Interviewer: The target is a MoaD/ThiS family protein from Myxococcia: MKVTVELFGPQRERAGQGRLVLELPAGATVADAIRGAGLVDRVDLWVLVDGRRATRDSALADGARLTFFSPVGGG

The starting antibody Fv, numbered sequentially along each chain, is: VH: EVQLQQSGPVLVKPGASVKISCKASGYTFTDYAIHWVRQSNGKSLEWIGRIFIQINLISYKHNFKDKASLTVDKSSSTAYMELHSLTSEDSAVYYCARGVYDYWGQGTTLTVSS VL: QAVVTQESALTTSPGETVTLTCRSSTGFGAEDNYLNWVQEKPDHLFTGLIAGTINRLPGVPARFSGSLIGDKAALTITGAQTEDEAIYFCALMTPDPSVFGGGTKLTVL

Predicted starting complex, target first:
């Protein structure tokens, strides 16, 4: 399945990109998307799925839109 | 050099609305969240809400969802909090704070008096 | 929602090491629980000290450090100074609501 990730602030810097399209196995989770983006799971990595709060074990649907940001803000 | 300059003290009657401003300088305004916090008698801090400007994500403490409205004006680097239906229990000093609470405004004293 | 609890007051002396603690009713092990320490000086001056449990913010004296000790977050002042007399808040930030602790009044005598 494919998901789109937008990355802001420290997450953009760490990933080296502001936007990614990830190819993930069926049944993949937010945790899988974090790894797929080349990021380490940290307390300063905050995630939205389709504009809503999600946990690391939340399952992703095909075409999901993820936002990776930080407690500092969008920058 | 980072500064958050808040609007001056306000005295109003119960039932009024007020809009408090927080003008940011010395940094890229849209790169940081803005929080609003109040301090009442007894020195406790109560978080009111937060705006993540770039992603336009606004969160409120549950009891402030109908009390407060958070907005920004990116062109003037200014955050606003409007408070509605004021009562004497809303009398406090209101602060804006940046990001991970690293810089704070000087505070805005709100007095609601019958 | 989370309740954040701190000691109401502590007393120390110049040169001593003092540790302030902070406990959350939901714990600090969640992947998106971001803990901060803030100082209020007597003239209503608020300054951030620690972000993300351990990270000292720029310009903060090296005597301030943050850590986890058991199920508590801790702010340690190694070699307290008289100007460290202040109220210290811990704050738990989440992607949803954030919560402040009640604050610890530190007296340095």
């Amino acid at each position: 399945m494919k998901v789109t990730v937008e990355l802001f602030g420290p997450q953009r810097e760490r990933a080296g990109q502001g936007r990614l399209v990830l190819e993930l196995p069926a049944g993949a989770t937010v945790a899988d998307a974090i790894r797929g983006a080349g990021l380490v799971d940290r307390v300063d990595l905050w995630v939205l799925v389709d504009g809503r709060r999600a946990t690391r074990d939340s399952a992703l649907a095909d075409g999901a839109r993820l936002t990776f940001f930080s407690p500092v803000g969008g920058g | 050099e980072v500064q958050l300059q808040q609007s001056g003290p306000v005295l109003v009657k119960p039932g009024a609305s007020v809009k408090i401003s927080c003008k940011a300088s010395g940094y890229t305004f849209t790169d940081y969240a803005i929080h609003w916090v109040r301090q009442s008698n007894g020195k406790s801090l109560e978080w009111i809400g937060r705006i993540f400007i770039q992603i336009n994500l606004i969160s409120y403490k549950h009891n402030f969802k109908d009390k407060a409205s958070l907005t920004v004006d990116k062109s003037s680097s200014t955050a606003y909090m409007e408070l509605h239906s004021l009562t004497s229990e809303d009398s406090a000093v209101y602060y804006c704070a940046r990001g991970v609470y690293d810089y704070w405004g000087q505070g805005t004293t709100l007095t609601v008096s019958s | 929602q989370a309740v954040v609890t701190q000691e109401s007051a502590l007393t120390t002396s110049p040169g001593e090491t003092v540790t302030l603690t902070c406990r959350s009713s939901t714990g600090f092990g969640a992947e998106d629980n971001y803990l901060n320490w803030v100082q209020e000086k007597p003239d209503h001056l608020f300054t951030g000290l620690i972000a993300g449990t351990i990270n000292r913010l720029p310009g903060v004296p090296a005597r301030f450090s943050g850590s986890l000790i058991g199920d508590k977050a801790a702010l340690t002042i190694t070699g307290a100074q008289t100007e460290d007399e202040a109220i210290y808040f811990c704050a738990l930030m989440t992607p949803d609501p954030s919560v402040f602790g009640g604050g610890t009044k530190l007296t340095v005598l």

Designer: All structures and binding outcomes here are computational predictions, not assay results.

Interviewer: Step one is heavy-chain Y32W with light-chain D32E. Stronger binding or weaker?

Designer: Much weaker, by prediction, and the antibody docks differently. Heavy-chain Y32 rests against target V72, whereas W32 lies by target G16 and Q17. Light-chain D32 has a backbone hydrogen bond to target W46, while E32 only grazes target R42. Either mutation could be responsible. The start remains the reference.

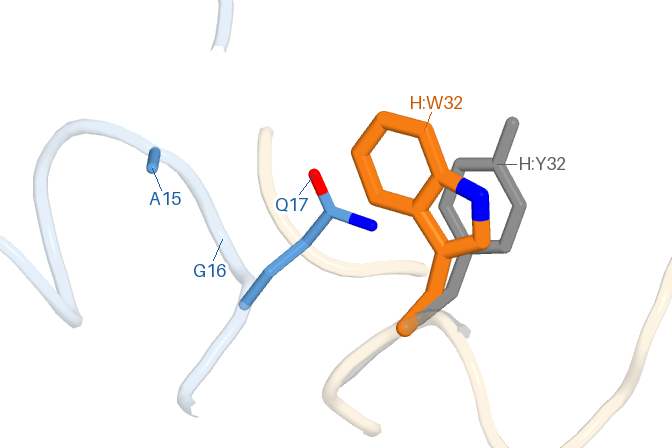
Heavy-chain Y32W near target A15, G16 and Q17, with the old binder overlaid on the new pose, the old side chain gray, the new one orange and target residues blue. Dashes in these pictures mark polar contacts in a single prediction; some don't hold up in repeat predictions, and the text doesn't count them.

Interviewer: Does it bind better with heavy-chain G99V and light-chain D96Y?

Designer: No, far worse in the prediction, with no reliable placement on the target. Heavy-chain G99 sits just beside target P71 and V72, where valine may not fit. Light-chain D96 forms a salt bridge with target R53, which uncharged tyrosine cannot replace.

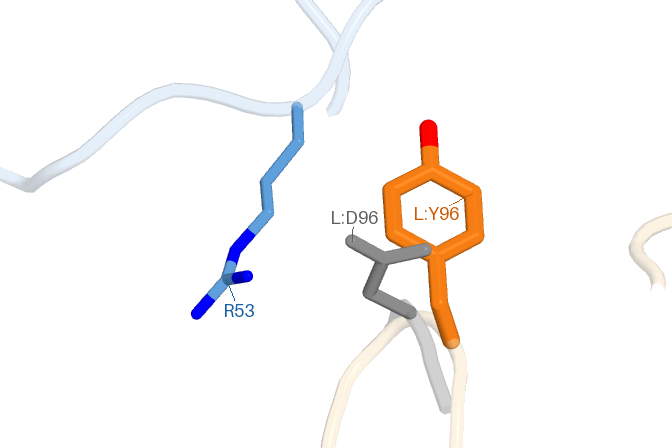
Light-chain D96Y and target R53, overlaid on the earlier pose.

Interviewer: Do heavy-chain D31F and A33H, with light-chain D32L, make it less effective?

Designer: Yes, it is predicted to be much less effective, and its docking is uncertain. Heavy-chain D31 skims the target's tail, V72 to G75. Heavy-chain A33 and light-chain D32 use their backbones to hydrogen-bond with target V72 and W46, respectively. Bulkier replacements may disturb these close approaches, but I can't single one out.

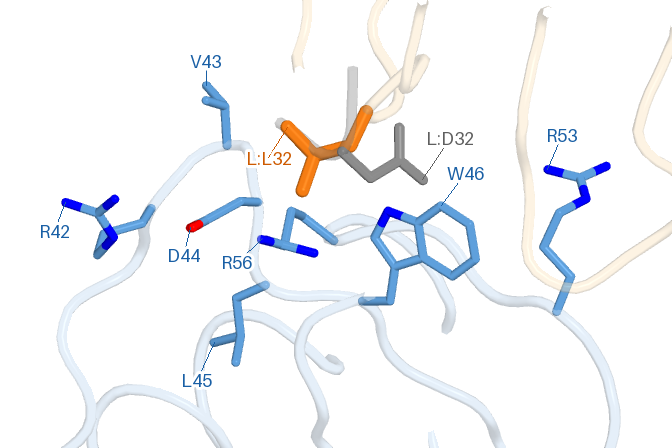
Light-chain D32L with target residues including W46, R53 and R56.

Interviewer: Does heavy-chain G99E alone hold the target more tightly?

Designer: Seemingly not; the predicted grip loosens sharply, and no dependable pose emerges. Glutamate puts bulk and charge next to the target's nonpolar P71 and V72. Together with the valine variant, this suggests there is little room here.

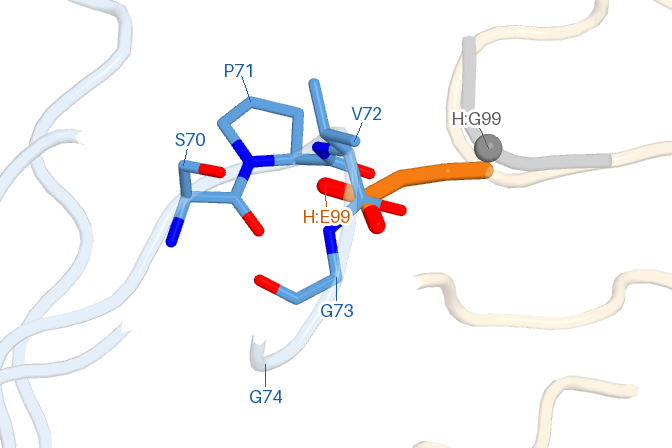
Heavy-chain G99E beside target S70 to G74, overlaid on the earlier pose.

Interviewer: Should I prioritize heavy-chain G99S with light-chain M93E and P95I?

Designer: Yes, predicted binding rises, and this becomes the reference. Heavy-chain S99 is small and hydrogen-bonds to the target backbone at P71 and V72. Light-chain P95 meets only target W46, but I95 also reaches R53 and F69, plausibly covering more nonpolar surface. Light-chain E93 keeps methionine's contact with target W46 and gives up P71. Light-chain D96 lies less snugly against target R53, though their salt bridge survives. No single mutation can take the credit.

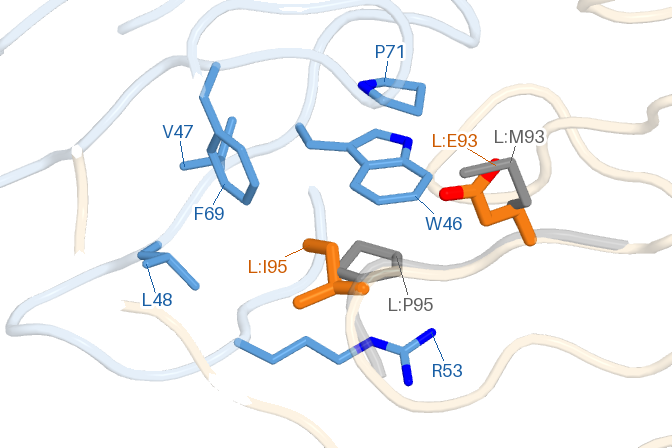
Light-chain P95I and M93E with target residues including W46, R53, F69 and P71.

Interviewer: Frankly, are light-chain N33W, Y34Q and T94Y bad news?

Designer: Yes, predicted binding suffers badly. Light-chain W33 gains firmer contact with target V43, and Y94, like the threonine, only brushes target W46 and R53. But light-chain Y34 spans target V43, D44, P71 and V72, while Q34 retains only P71. Losing that broad ring may outweigh the tryptophan's gain.

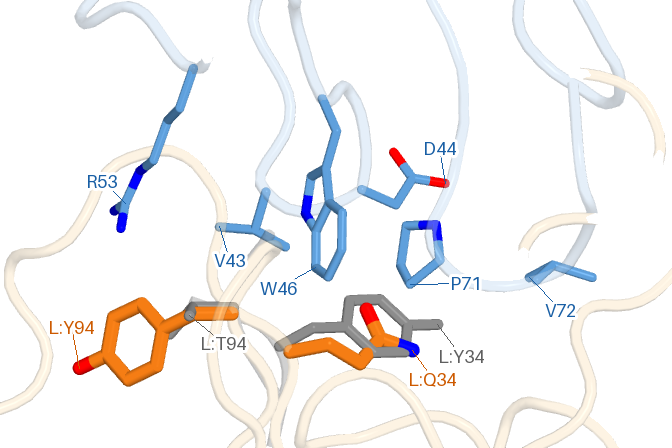
Light-chain Y34Q and T94Y with target V43, D44, W46, R53, P71 and V72.

Interviewer: Is binding stronger or weaker with heavy-chain F52L?

Designer: Far weaker, as modelled, with no trustworthy pose. Heavy-chain F52 nestles against three target rings, W46, F69 and P71. Leucine is also hydrophobic, so I infer that the size and flat aromatic face of phenylalanine matter.

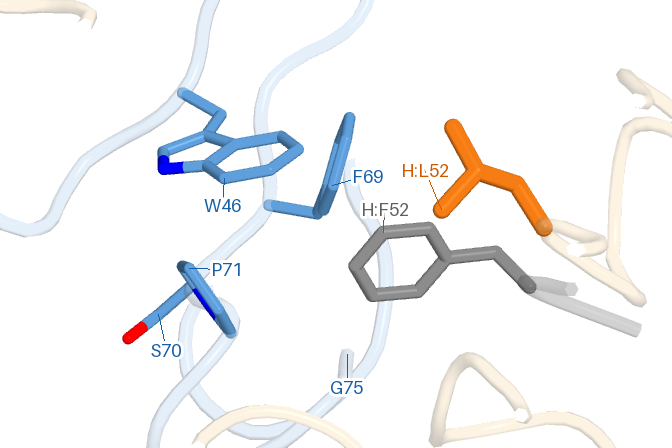
Heavy-chain F52L with target residues including W46, F69 and P71.

Interviewer: Do light-chain E31Q and I95K improve binding?

Designer: No, the prediction is much worse, and the complex is left unresolved. Light-chain E31 lies along target T55 and R56 and hydrogen-bonds to the R56 backbone. Glutamine removes a negative charge near that arginine. Lysine adds a positive one where light-chain I95 meets target W46, F69 and R53. Both look ill-suited to this basic region.

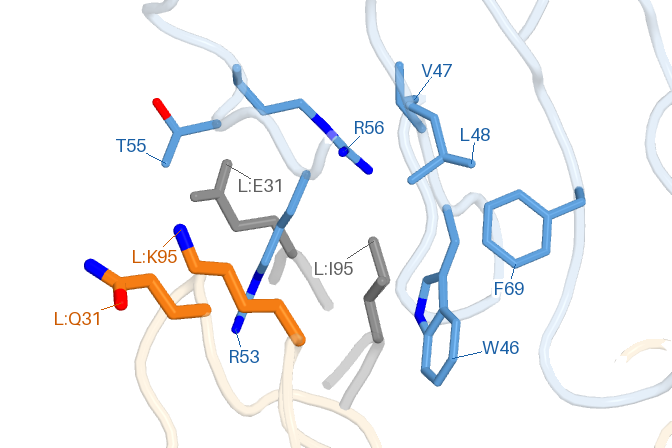
Light-chain I95K and E31Q near target W46, R53, T55, R56 and F69, overlaid on the earlier pose.

Interviewer: Do heavy-chain I53N and light-chain Y34L make the binder less effective?

Designer: Yes, far less by prediction, and it has no convincing placement. Heavy-chain I53 makes no lasting target contact, so any effect there is probably indirect. Leucine may be too small to span the target's V43 and P71 loops as light-chain Y34 does.

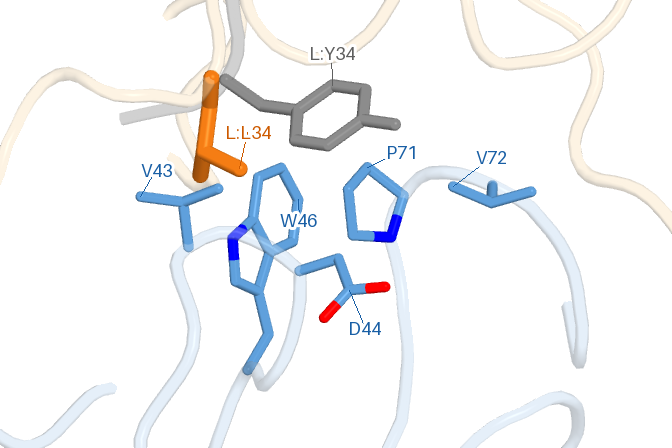
Light-chain Y34L with target V43, D44, W46, P71 and V72, overlaid on the earlier pose.

Interviewer: Is the hold tighter with light-chain D32K, Y34H and D96E?

Designer: Apparently not; the modelled grip is far looser and the pose uncertain. In the reference, light-chain D32 and D96 both form salt bridges with target R53. Lysine reverses one charge, and glutamate lengthens the other side chain. Histidine also offers a smaller, more polar ring than Y34. Any of these could contribute.

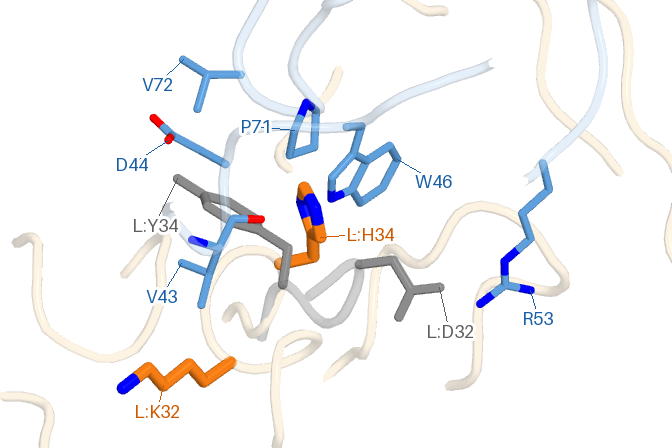
Light-chain Y34H and D32K near target V43, D44, W46, R53, P71 and V72, overlaid on the earlier pose.

Interviewer: Should heavy-chain Y32I be a priority?

Designer: No, predicted binding falls steeply. Heavy-chain Y32 now only grazes target V72, and isoleucine makes no consistent contact. Yet heavy-chain V100 also loses target V72, and light-chain I95 loses target R53. The tyrosine may help position the surrounding loops.

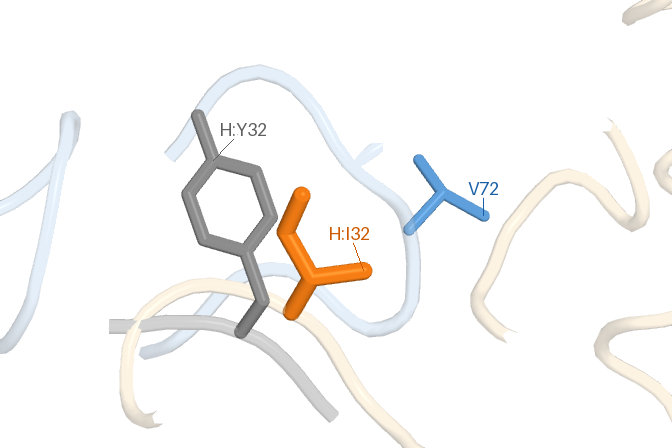
Heavy-chain Y32I and target V72.

Interviewer: Is heavy-chain D102Y bad news for binding?

Designer: No, good news: predicted binding rises, making this the reference. Neither residue at this CDR-H3 position stays in touch with the target. Light-chain I95 gains a hydrophobic contact with target L48, perhaps through a small shift in fit, but the contacts don't explain how.

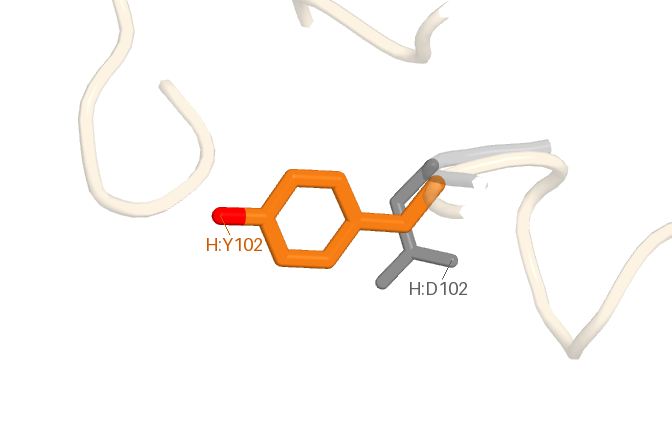
Heavy-chain D102Y, with no target residue close enough to draw.

Interviewer: Stronger or weaker with heavy-chain L57A and light-chain D32E and Y34D?

Designer: Much weaker in the prediction, with no settled pose. Alanine shortens the side chain that heavy-chain L57 sets against target F69. Light-chain E32 keeps its charge but may fit target W46 and R53 less well than aspartate. Light-chain D34 replaces the ring with an acid near target D44, inviting repulsion. Their effects can't be separated.

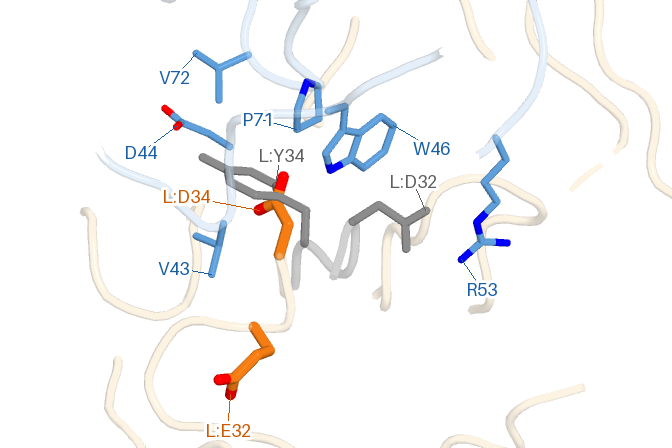
Light-chain Y34D and D32E near target V43, D44, W46, R53, P71 and V72, overlaid on the earlier pose.

Interviewer: Does it bind better with heavy-chain S99G and light-chain P97A?

Designer: Yes, it is predicted to, and both mutations join the reference. Heavy-chain S99 by now only skims target P71 and G73, so glycine, still grazing P71, gives up little. Neither proline nor alanine at light-chain 97 keeps a target contact. Next door, light-chain D96 trades a backbone hydrogen bond to target R53 for a salt bridge. Removing proline might let that loop adjust, though either mutation could drive the gain.

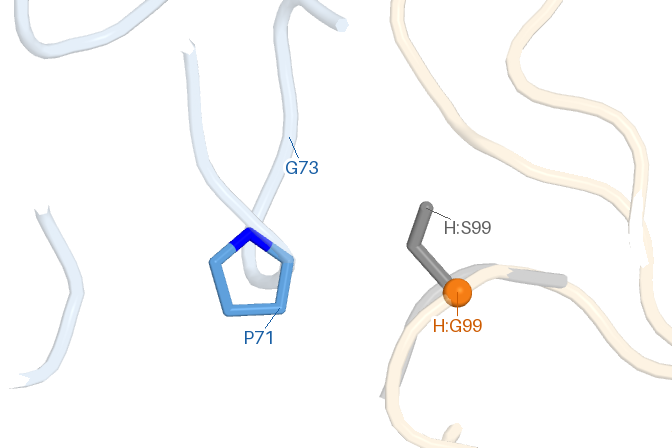
Heavy-chain S99G with target P71 and G73.

Interviewer: Does heavy-chain I53R make it less effective?

Designer: Yes, the predicted loss is large. Neither residue holds a target contact, but neighboring heavy-chain F52 loses target W46 and P71. Isoleucine may support the shape of CDR-H2, which would also fit the earlier asparagine variant.

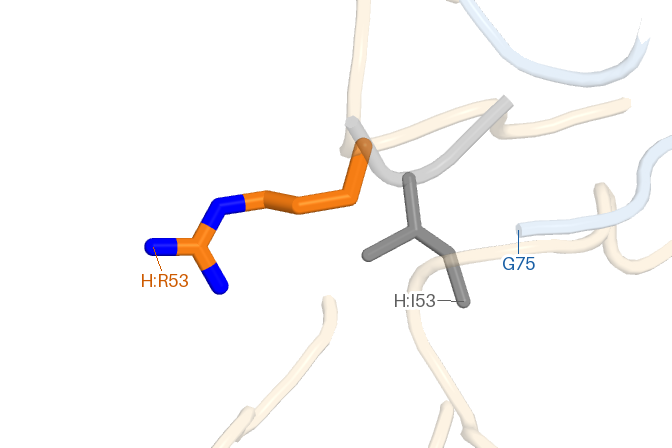
Heavy-chain I53R and target G75.

Interviewer: Do light-chain E31N, Y34R and D96S tighten the grip?

Designer: Seemingly not; the predicted grip weakens greatly, with no credible docking. Light-chain E31 and D96 no longer supply negative charge beside target R56 and R53. Arginine also replaces light-chain Y34 against the largely nonpolar patch of target V43, P71 and V72. All three are plausible causes.

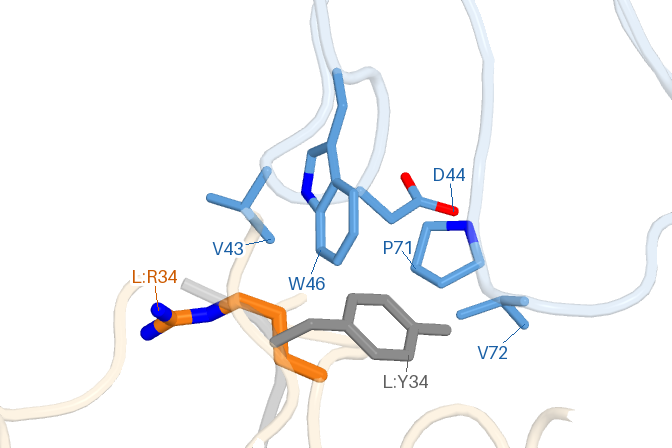
Light-chain Y34R with target V43, D44, W46, P71 and V72, overlaid on the earlier pose.

Interviewer: Which design comes out best overall?

Designer: The step fourteen reference, which has a confidently modelled interface and is predicted to bind far better than the start. It carries heavy-chain D102Y and light-chain M93E, P95I and P97A, with heavy-chain 99 back to glycine.

Its sequence is: VH: EVQLQQSGPVLVKPGASVKISCKASGYTFTDYAIHWVRQSNGKSLEWIGRIFIQINLISYKHNFKDKASLTVDKSSSTAYMELHSLTSEDSAVYYCARGVYYYWGQGTTLTVSS VL: QAVVTQESALTTSPGETVTLTCRSSTGFGAEDNYLNWVQEKPDHLFTGLIAGTINRLPGVPARFSGSLIGDKAALTITGAQTEDEAIYFCALETIDASVFGGGTKLTVL

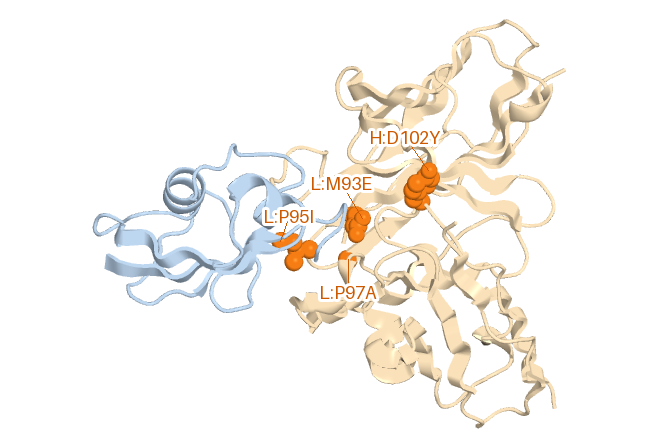
The final complex, with the target pale blue, the binder pale orange and side chains differing from the start as orange spheres.

Interviewer: What does this target want from a binder?

Designer: The predictions favor aromatic and nonpolar side chains over its hydrophobic surface. Heavy-chain F52 covers target W46, F69 and P71, and light-chain I95 covers target W46, L48 and F69. Heavy-chain I55 and L57 add to the cover on target F69, while heavy-chain V100 and light-chain Y34 meet target P71 and V72.

They also favor acids facing the target's arginines: light-chain D32 and D96 at R53, and light-chain E31 at R56. Every variant replacing one of these acids or light-chain Y34 fares poorly, though always alongside other mutations.

Single mutations give the clearest predicted warnings: avoid leucine at heavy-chain 52, isoleucine at 32, arginine at 53 and glutamate at 99, where glycine or serine fits. Positions without direct contact deserve attention too, since the predictions favor keeping heavy-chain I53 and adding heavy-chain Y102.